# Designing a minibinder for the Salmonella chaperone LcrH/SycD

The starting design is a 94-residue minibinder that lays two helices against LcrH/SycD, a type III secretion low calcium response chaperone from Salmonella enterica.

Target: MKKDPTLQQAHDTMRFFRRGGSLRMLLDDDVTQPLNTLYRYAMQLMEVKEFAGAARLFQLLTIYDAWSFDYWFRLGECCQAQKHWGEAIYAYGRAAQIKIDAPQAPWAAAECYLACG

Starting design: NKKKKKDDDDDDDDDDDDDEEEFEELLAAVQKLMEEVAEAKELAEELRKEAKKGGGEDSKEVEQALKELLKNAKDTADILKYIYNFILKLKKKQ

A model of the two together, with the target as the first chain:
């Protein structure tokens, strides 16, 4: 049985999550393989143009790892393919904040913004 | 400016107001995380049920992955509930 967390451990954990930490960093070694399995399946759904199903999987993945460029970018692609422009712009915006120097996400967000106009 | 009420050696009740606000912020942060975990649980369960209806080998692998994530989310929810109650106890003791 594990000992109860101290006040210091609880405080540090909460500050980490409040500052944008993700559930994956709490659960990292236990969930890596199932997250990878779902990512591969979601990519397969995209290949056969099942964008709605893939988007729901990527949405779940972004909750578990909110700092994954790939999860957010793929979610954006799925939303864009469905012409869900607002959701795509939001997802691409999250991806762009993770990789500030990579132009793919802001470029895709701009395309969506122009398309919805 | 921490000069307020330092001459009270045994009783610090008036000085607890700043600590109370910090505890409230921590409790709110834990509640936000508990809501995110609940969202993950609901979505994972919905996707798991859909994968189970599929019946193929890809569906079985996906269903198993979703079961693992669902178990993780349930365990995380328990940890967060424990932390929430722990912070409540500390807030009340001050």
């Amino acid at each position: 049985m594990k000992k109860d967390p101290t006040l210091q451990q609880a405080h540090d954990t909460m500050r980490f999550f409040r500052r944008g930490g993700s559930l994956r960093m709490l659960l990292d070694d236990d969930v890596t393989q199932p997250l990878n399995t779902l990512y591969r399946y979601a990519m397969q759904l995209m290949e056969v143009k099942e964008f709605a199903g893939a988007a729901r999987l990527f949405q779940l993945l972004t909750i578990y790892d909110a700092w994954s460029f790939d999860y957010w970018f793929r979610l954006g692609e799925c939303c864009q393919a469905q012409k869900h422009w607002g959701e795509a712009i939001y997802a691409y915006g999250r991806a762009a904040q993770i990789k500030i120097d990579a132009p793919q996400a802001p470029w895709a967000a701009a395309e969506c913004y122009l398309a919805c106009g | 400016n921490k000069k307020k009420k330092k001459d009270d050696d045994d009783d610090d009740d008036d000085d607890d107001d700043d600590d109370e606000e910090e505890f409230e912020e921590l409790l709110a942060a834990v509640q936000k995380l508990m809501e995110e975990v609940a969202e993950a649980k609901e979505l994972a369960e919905e996707l798991r049920k859909e994968a189970k209806k599929g019946g193929g080998e890809d569906s079985k692998e996906v269903e198993q992955a979703l079961k693992e994530l669902l178990k993780n989310a349930k365990d995380t929810a328990d940890i967060l509930k424990y932390i929430y109650n722990f912070i409540l106890k500390l807030k009340k003791k001050q």

Binder helix 1 runs from target H11, M14 and F17 past L23 to target R56, Q59, L60 and I63. Helix 2 crosses target Y41, L38, P34, V31 and L27. All structures and binding effects here are computed, not measured.

Each step edits the incumbent, the best design so far, and is compared with it. Residues belong to the binder unless marked as the target's.

## D11P/A29Y

D11P/A29Y is predicted to help binding, so it becomes the incumbent. On helix 1, A29 had no lasting contact, whereas Y29 packs against target F17 and hydrogen-bonds to its backbone. Y82 also picks up target T6. Loop position 11 stays off the interface, making tyrosine the likelier cause, though neither edit is tested alone.

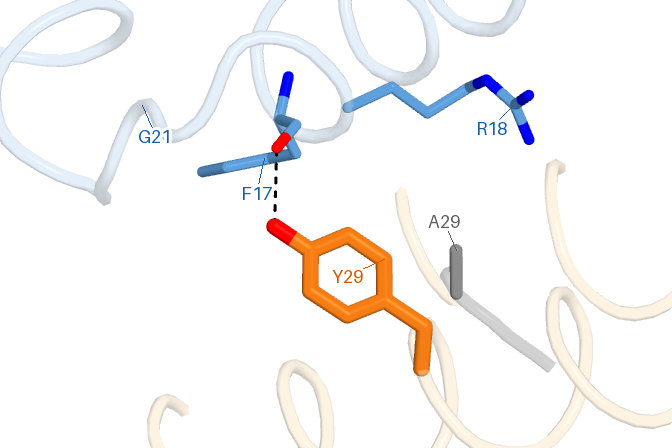
A29Y beside target F17, R18 and G21, with the old side chain gray, the new one orange and target residues blue. Each close-up shows one of several predicted models, with close polar atoms joined by dashes; the text counts only contacts that most of the models share.

## E46Y/I79L

Put simply, E46Y/I79L should make the binder stick less tightly. On helix 1, Y46 gives up the salt bridge to target R56, and neighboring E50 loses its own. On helix 2, I79 only grazed target Q9, and L79 finds no partner. The lost charge pairing is the likelier cost.

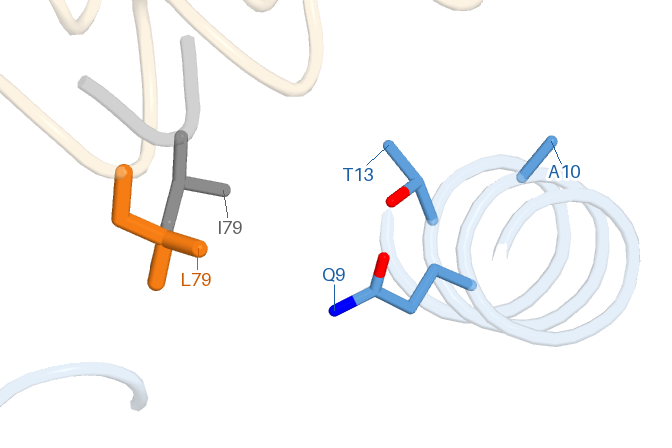
I79L near target Q9, A10 and T13.

## Y29M/V62F

Y29M/V62F pushes predicted binding downward. M29 packs against target M14, F17 and R18 but loses the backbone hydrogen bond. On helix 2, F62 extends beyond target Y41 to L38 and L57, while A65 loses target L38. The wider greasy contact apparently fails to repay these losses.

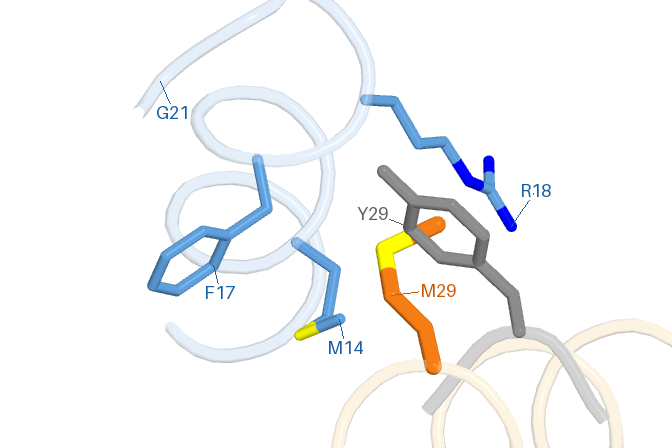
Y29M among target M14, F17, R18 and G21.

## E36L/V37Y/L43R

Variant E36L/V37Y/L43R has lower predicted affinity than the incumbent. Position 36 still skims target I63, and position 37 still meets target L23. R43 trades leucine's packing against target R56, Q59 and L60 for a hydrogen bond to Q59. Arginine probably suits this patch poorly, but the pose also shifts and Y29 loses its hydrogen bond, blurring the cause.

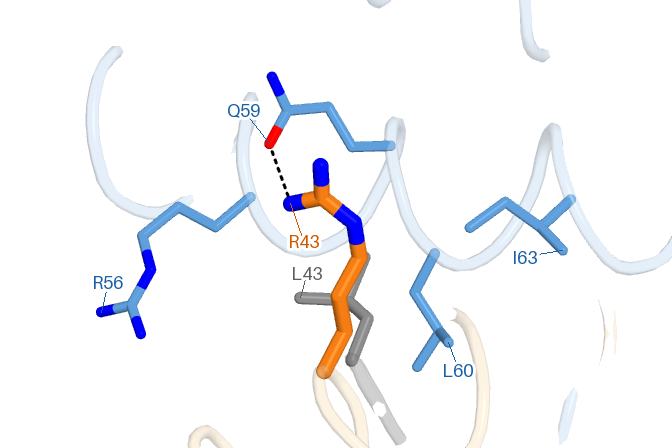
L43R beside target R56, Q59, L60 and I63.

## A40T/E50K

Following A40T/E50K, the binder is expected to bind much less tightly. T40 adds target Y64 to its contact with I63, although E39 loses target I63. K50 abandons the salt bridge with target R56. Putting a positive charge near that arginine plausibly does much of the damage.

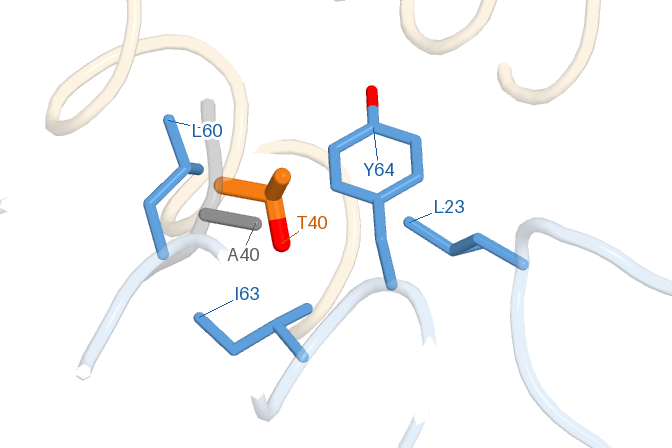
A40T among target L23, L60, I63 and Y64.

## Y29L/L43H

Y29L/L43H hurts predicted binding badly. L29 keeps target F17 but has no side-chain group for hydrogen bonding. The more polar H43 merely brushes target Q59, where leucine also covered target R56 and L60. Either loss could matter.

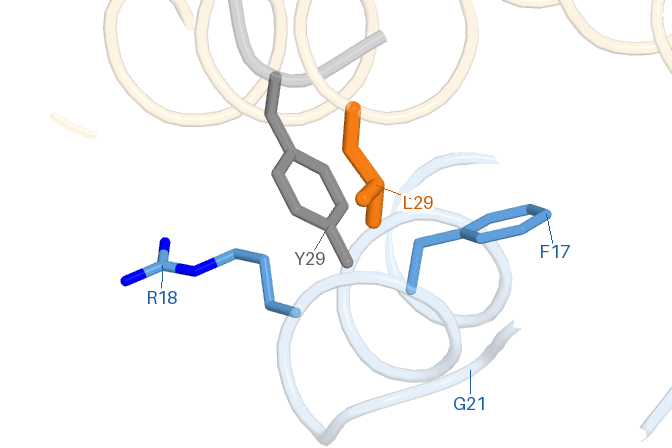
Y29L near target F17, R18 and G21.

## L43F/D58V

In short, L43F/D58V should make the binder stick far less tightly. F43 meets target R56, Q59 and L60 just as leucine did, and position 58 swaps a faint touch on target Q44 for one on target Y41. Farther off, L26 loses target R18 and Y82 loses target T6. These contacts hardly explain so large a drop.

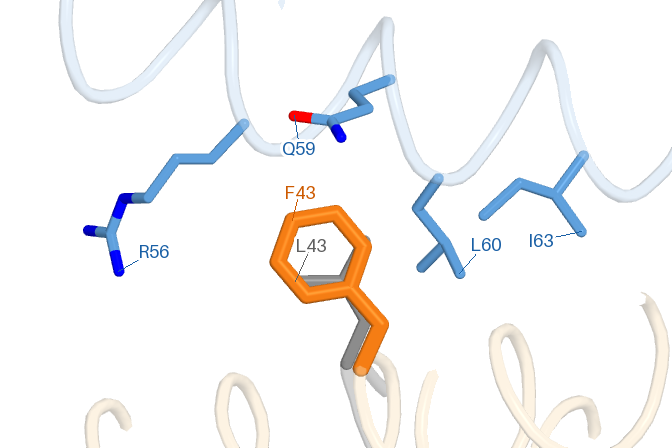
L43F against target R56, Q59, L60 and I63.

## Y29F/E50I/N72Q

Y29F/E50I/N72Q pushes predicted binding sharply downward. F29 packs against target T13, M14 and F17 but, lacking the hydroxyl, makes no hydrogen bond. I50 forfeits the salt bridge to target R56. On helix 2, Q72 adds target L27 to V31. The lost polar interactions seem to outweigh the extra packing.

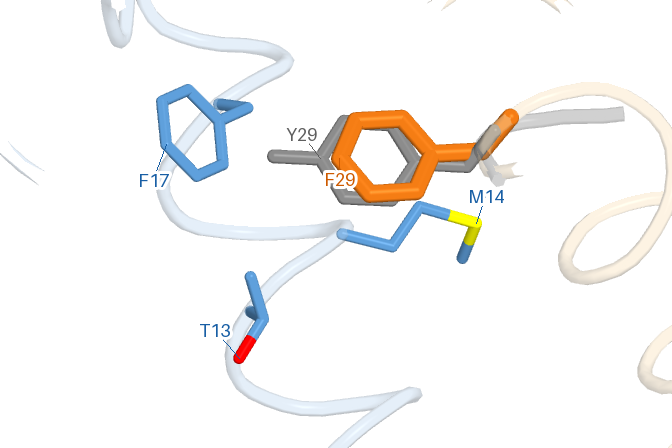
Y29F beside target T13, M14 and F17, with the old binder laid onto the new pose.

## L47D/E50D

Variant L47D/E50D has much lower computed affinity than the incumbent. D47 stays against target R56 and L57 and gains a salt bridge to R56, while D50 loses its own. Aspartate may be too short at 50 and too polar beside target L57 at 47, so negative charge alone seems insufficient.

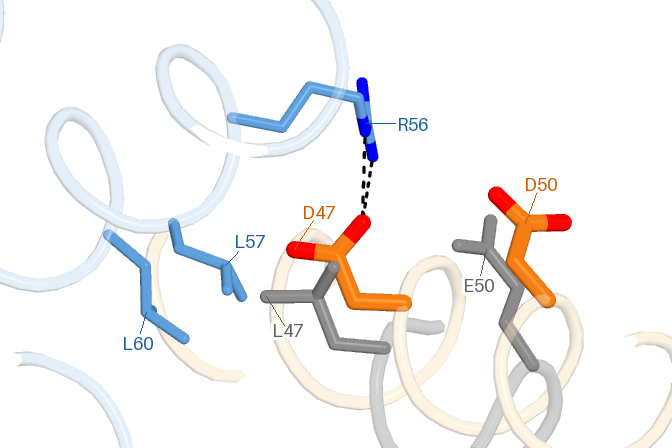
L47D/E50D near target R56, L57 and L60.

## E39Q/E61D

Following E39Q/E61D, the binder should bind about as tightly as the incumbent, which stays. Q39 drops a hydrogen bond to target Q59 and loosens from target I63. On helix 2, D61 loses a salt bridge to target R40 and only grazes target T37. These interactions appear dispensable.

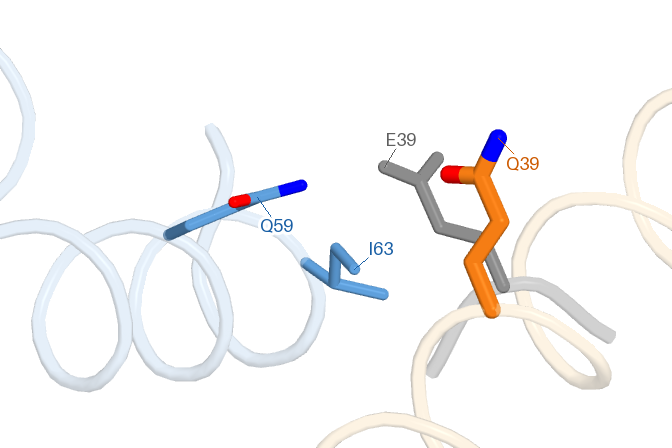
E39Q beside target Q59 and I63.

## L33D/L43H/Y82H

L33D/L43H/Y82H is predicted to hurt binding. D33 exchanges packing on target F17 for a salt bridge to target R18. H43 and H82 make no lasting contact, and Y29 also lets go of target F17. The new charge pair apparently cannot replace so much hydrophobic contact.

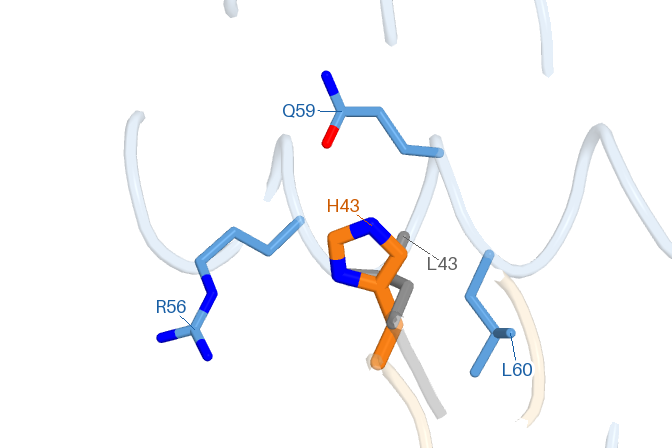
L43H near target R56, Q59 and L60.

## A44R/L69F/L70F

Put simply, A44R/L69F/L70F is expected to make the binder stick far less tightly. No reliable pose emerges, so the new contacts are unknown. Previously, A44 sat against target L60, L69 nestled among target V31, P34, L35, L38 and Y64, and L70 skimmed target Y64. Larger side chains may overcrowd this region.

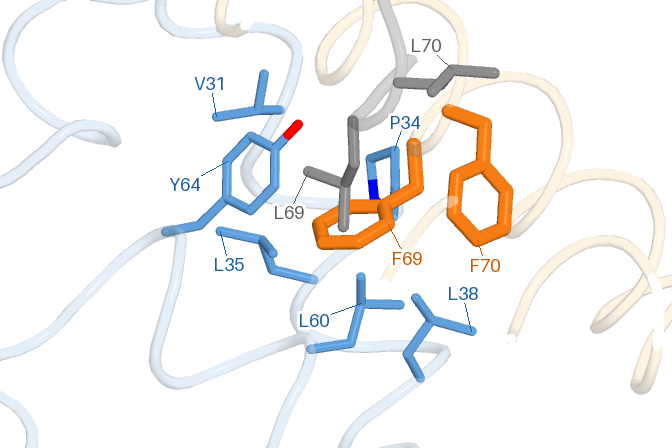
L69F/L70F with target V31, P34, L35, L38, L60 and Y64.

## E39Q/L70A

E39Q/L70A leaves predicted binding roughly level, and the incumbent stays. Q39 again loses the hydrogen bond to target Q59. A70 grazes target Y64 as leucine did, while L69 gains target L60. Position 70 seems to need little bulk.

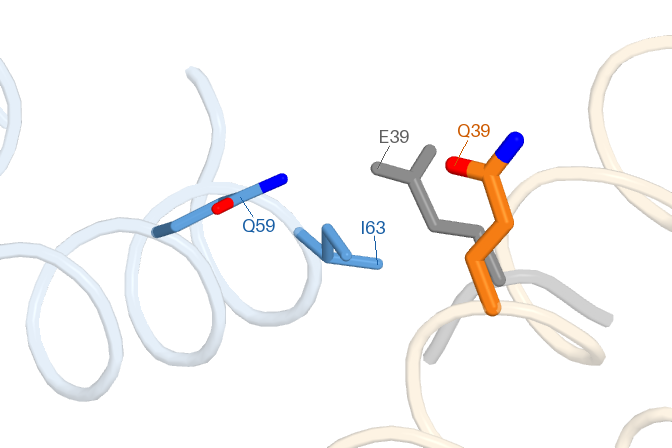
E39Q near target Q59 and I63.

## L43G/E50M/E61V

Variant L43G/E50M/E61V has far lower predicted affinity than the incumbent. G43 has no side chain to cover target L60 and may loosen the helix. Uncharged M50 only brushes target R56. V61 loses the salt bridge to target R40, but that loss was tolerated with E61D, pointing to positions 43 and 50.

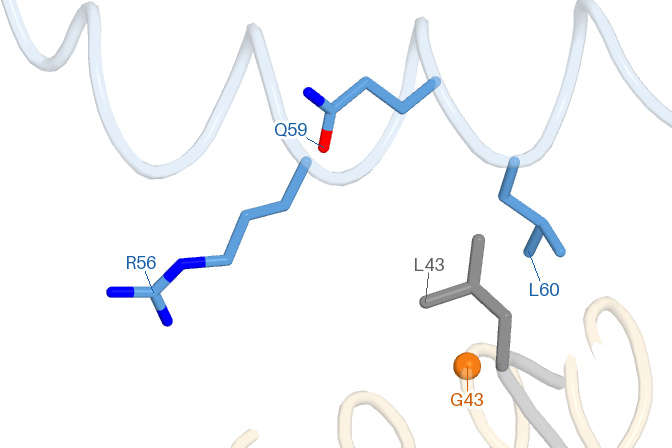
L43G beside target R56, Q59 and L60.

## V30M/L43F

Following V30M/L43F, the binder is expected to bind much less tightly. M30 loses valine's contact with target M14, as does I83. F43 again keeps leucine's partners. Both variants carrying it fare badly, hinting that the ring fits poorly, though the contacts do not show how.

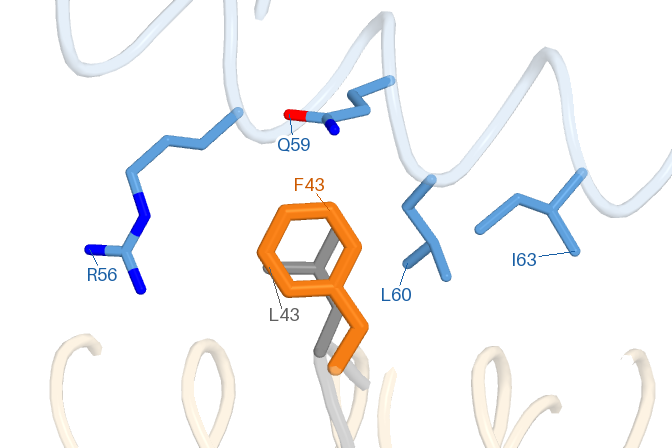
L43F among target R56, Q59, L60 and I63.

## L33Y/E50W/A65L

L33Y/E50W/A65L hurts predicted binding severely, and the pose is too uncertain to read. In the incumbent, L33 meets target F17, E50 pairs with target R56, and A65 fits against target P34, T37 and L38. Added bulk or lost charge could be responsible.

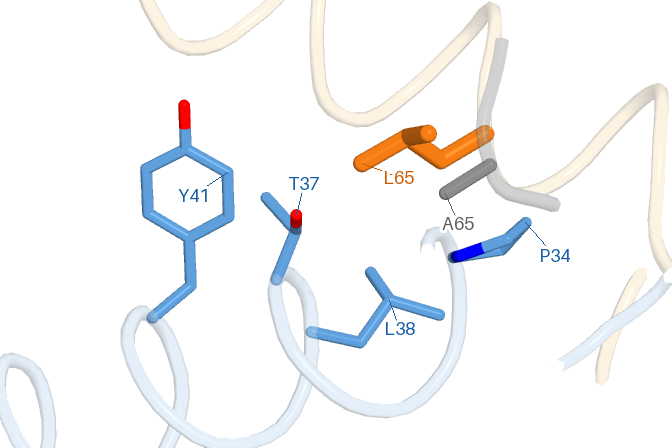
A65L with target P34, T37, L38 and Y41.

## E36G/G56D/T76A

In short, E36G/G56D/T76A should make the binder stick far more tightly, and it becomes the incumbent. G36 still skims target I63, loop residue D56 makes no lasting contact, and position 76 moves from target L26 to L27. Elsewhere, F23 gains target M14, L26 gains target F17, and Y29 moves its hydrogen bond from the backbone of target F17 to that of target G20. Smaller side chains may let the helices settle better, but no single edit can be credited.

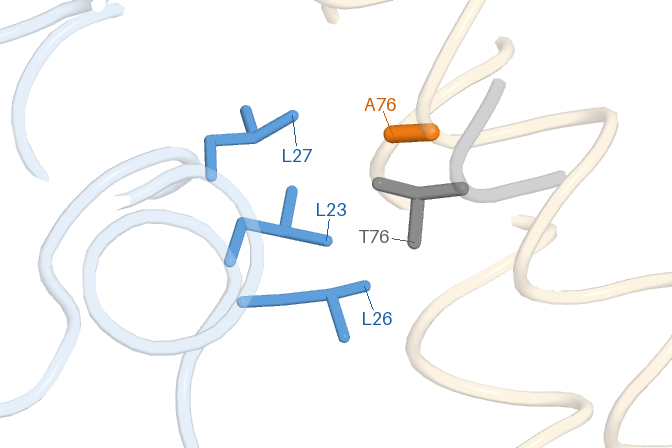
T76A beside target L23, L26 and L27.

## Y29L/E50Q

Y29L/E50Q pushes predicted binding steeply downward. L29 keeps target F17 but loses the hydrogen bonds to the backbone of target G20 and G21. Q50 matches glutamate's length without its charge, and no longer holds target R56. Both losses probably contribute.

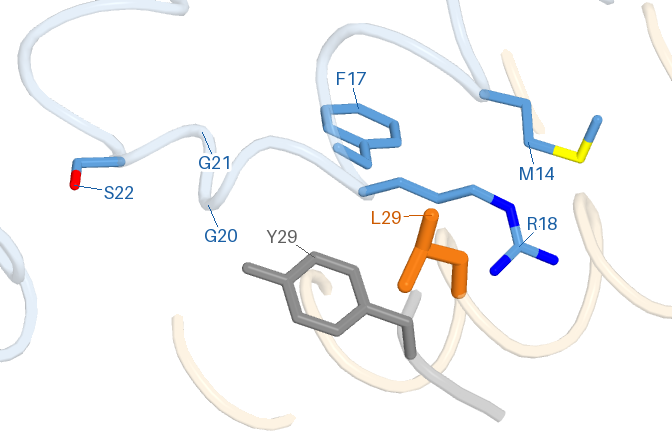
Y29L near target M14, F17, R18, G20, G21 and S22.

## The final design

The best design overall carries D11P/A29Y/E36G/G56D/T76A. It is predicted to bind far better than the start, with a confidently modelled interface.

Final design: NKKKKKDDDDPDDDDDDDDEEEFEELLAYVQKLMEGVAEAKELAEELRKEAKKGGDEDSKEVEQALKELLKNAKDAADILKYIYNFILKLKKKQ

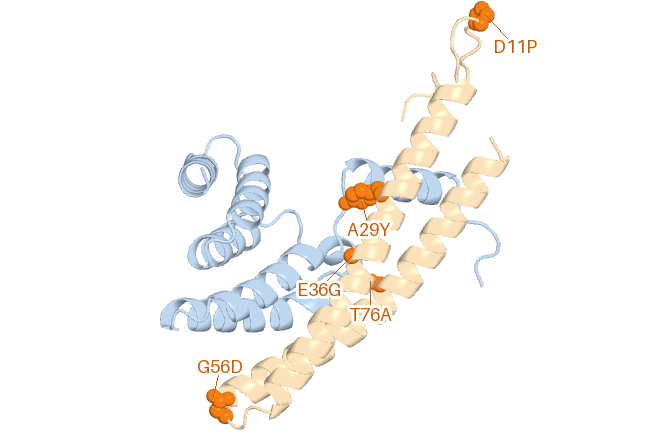
The whole final complex, with the target pale blue, the binder pale orange and side chains that differ from the start as orange spheres.

## What this target wants

Every step combines edits, so preferences at single positions are inferences. On helix 1, the predictions favor tyrosine at 29, whose ring covers target F17 while its hydroxyl can reach the backbone of the target's G20–G21 loop. They favor leucine at 43 against target Q59 and L60, and glutamates at 46 and 50, flanking L47, to pair with target R56. Every variant replacing Y29, L43 or E50 fares worse.

Hydrophobic packing carries most of the rest. F23, L26, V30 and L33 cover target M14 and F17. On helix 2, A65 and L69 sit against target P34 and L38, while I79, L80, I83, F86 and L90 line target L26, F17, T13, M14 and A10. The best design has small residues at 36, 40, 44, 65 and 76, while positions 39, 61 and 70 tolerate some change.

The predictions argue against shortening, neutralizing or reversing the charge at 50, placing polar residues at 33, 43 or 47, and adding bulk at 43, 44, 65 or 69.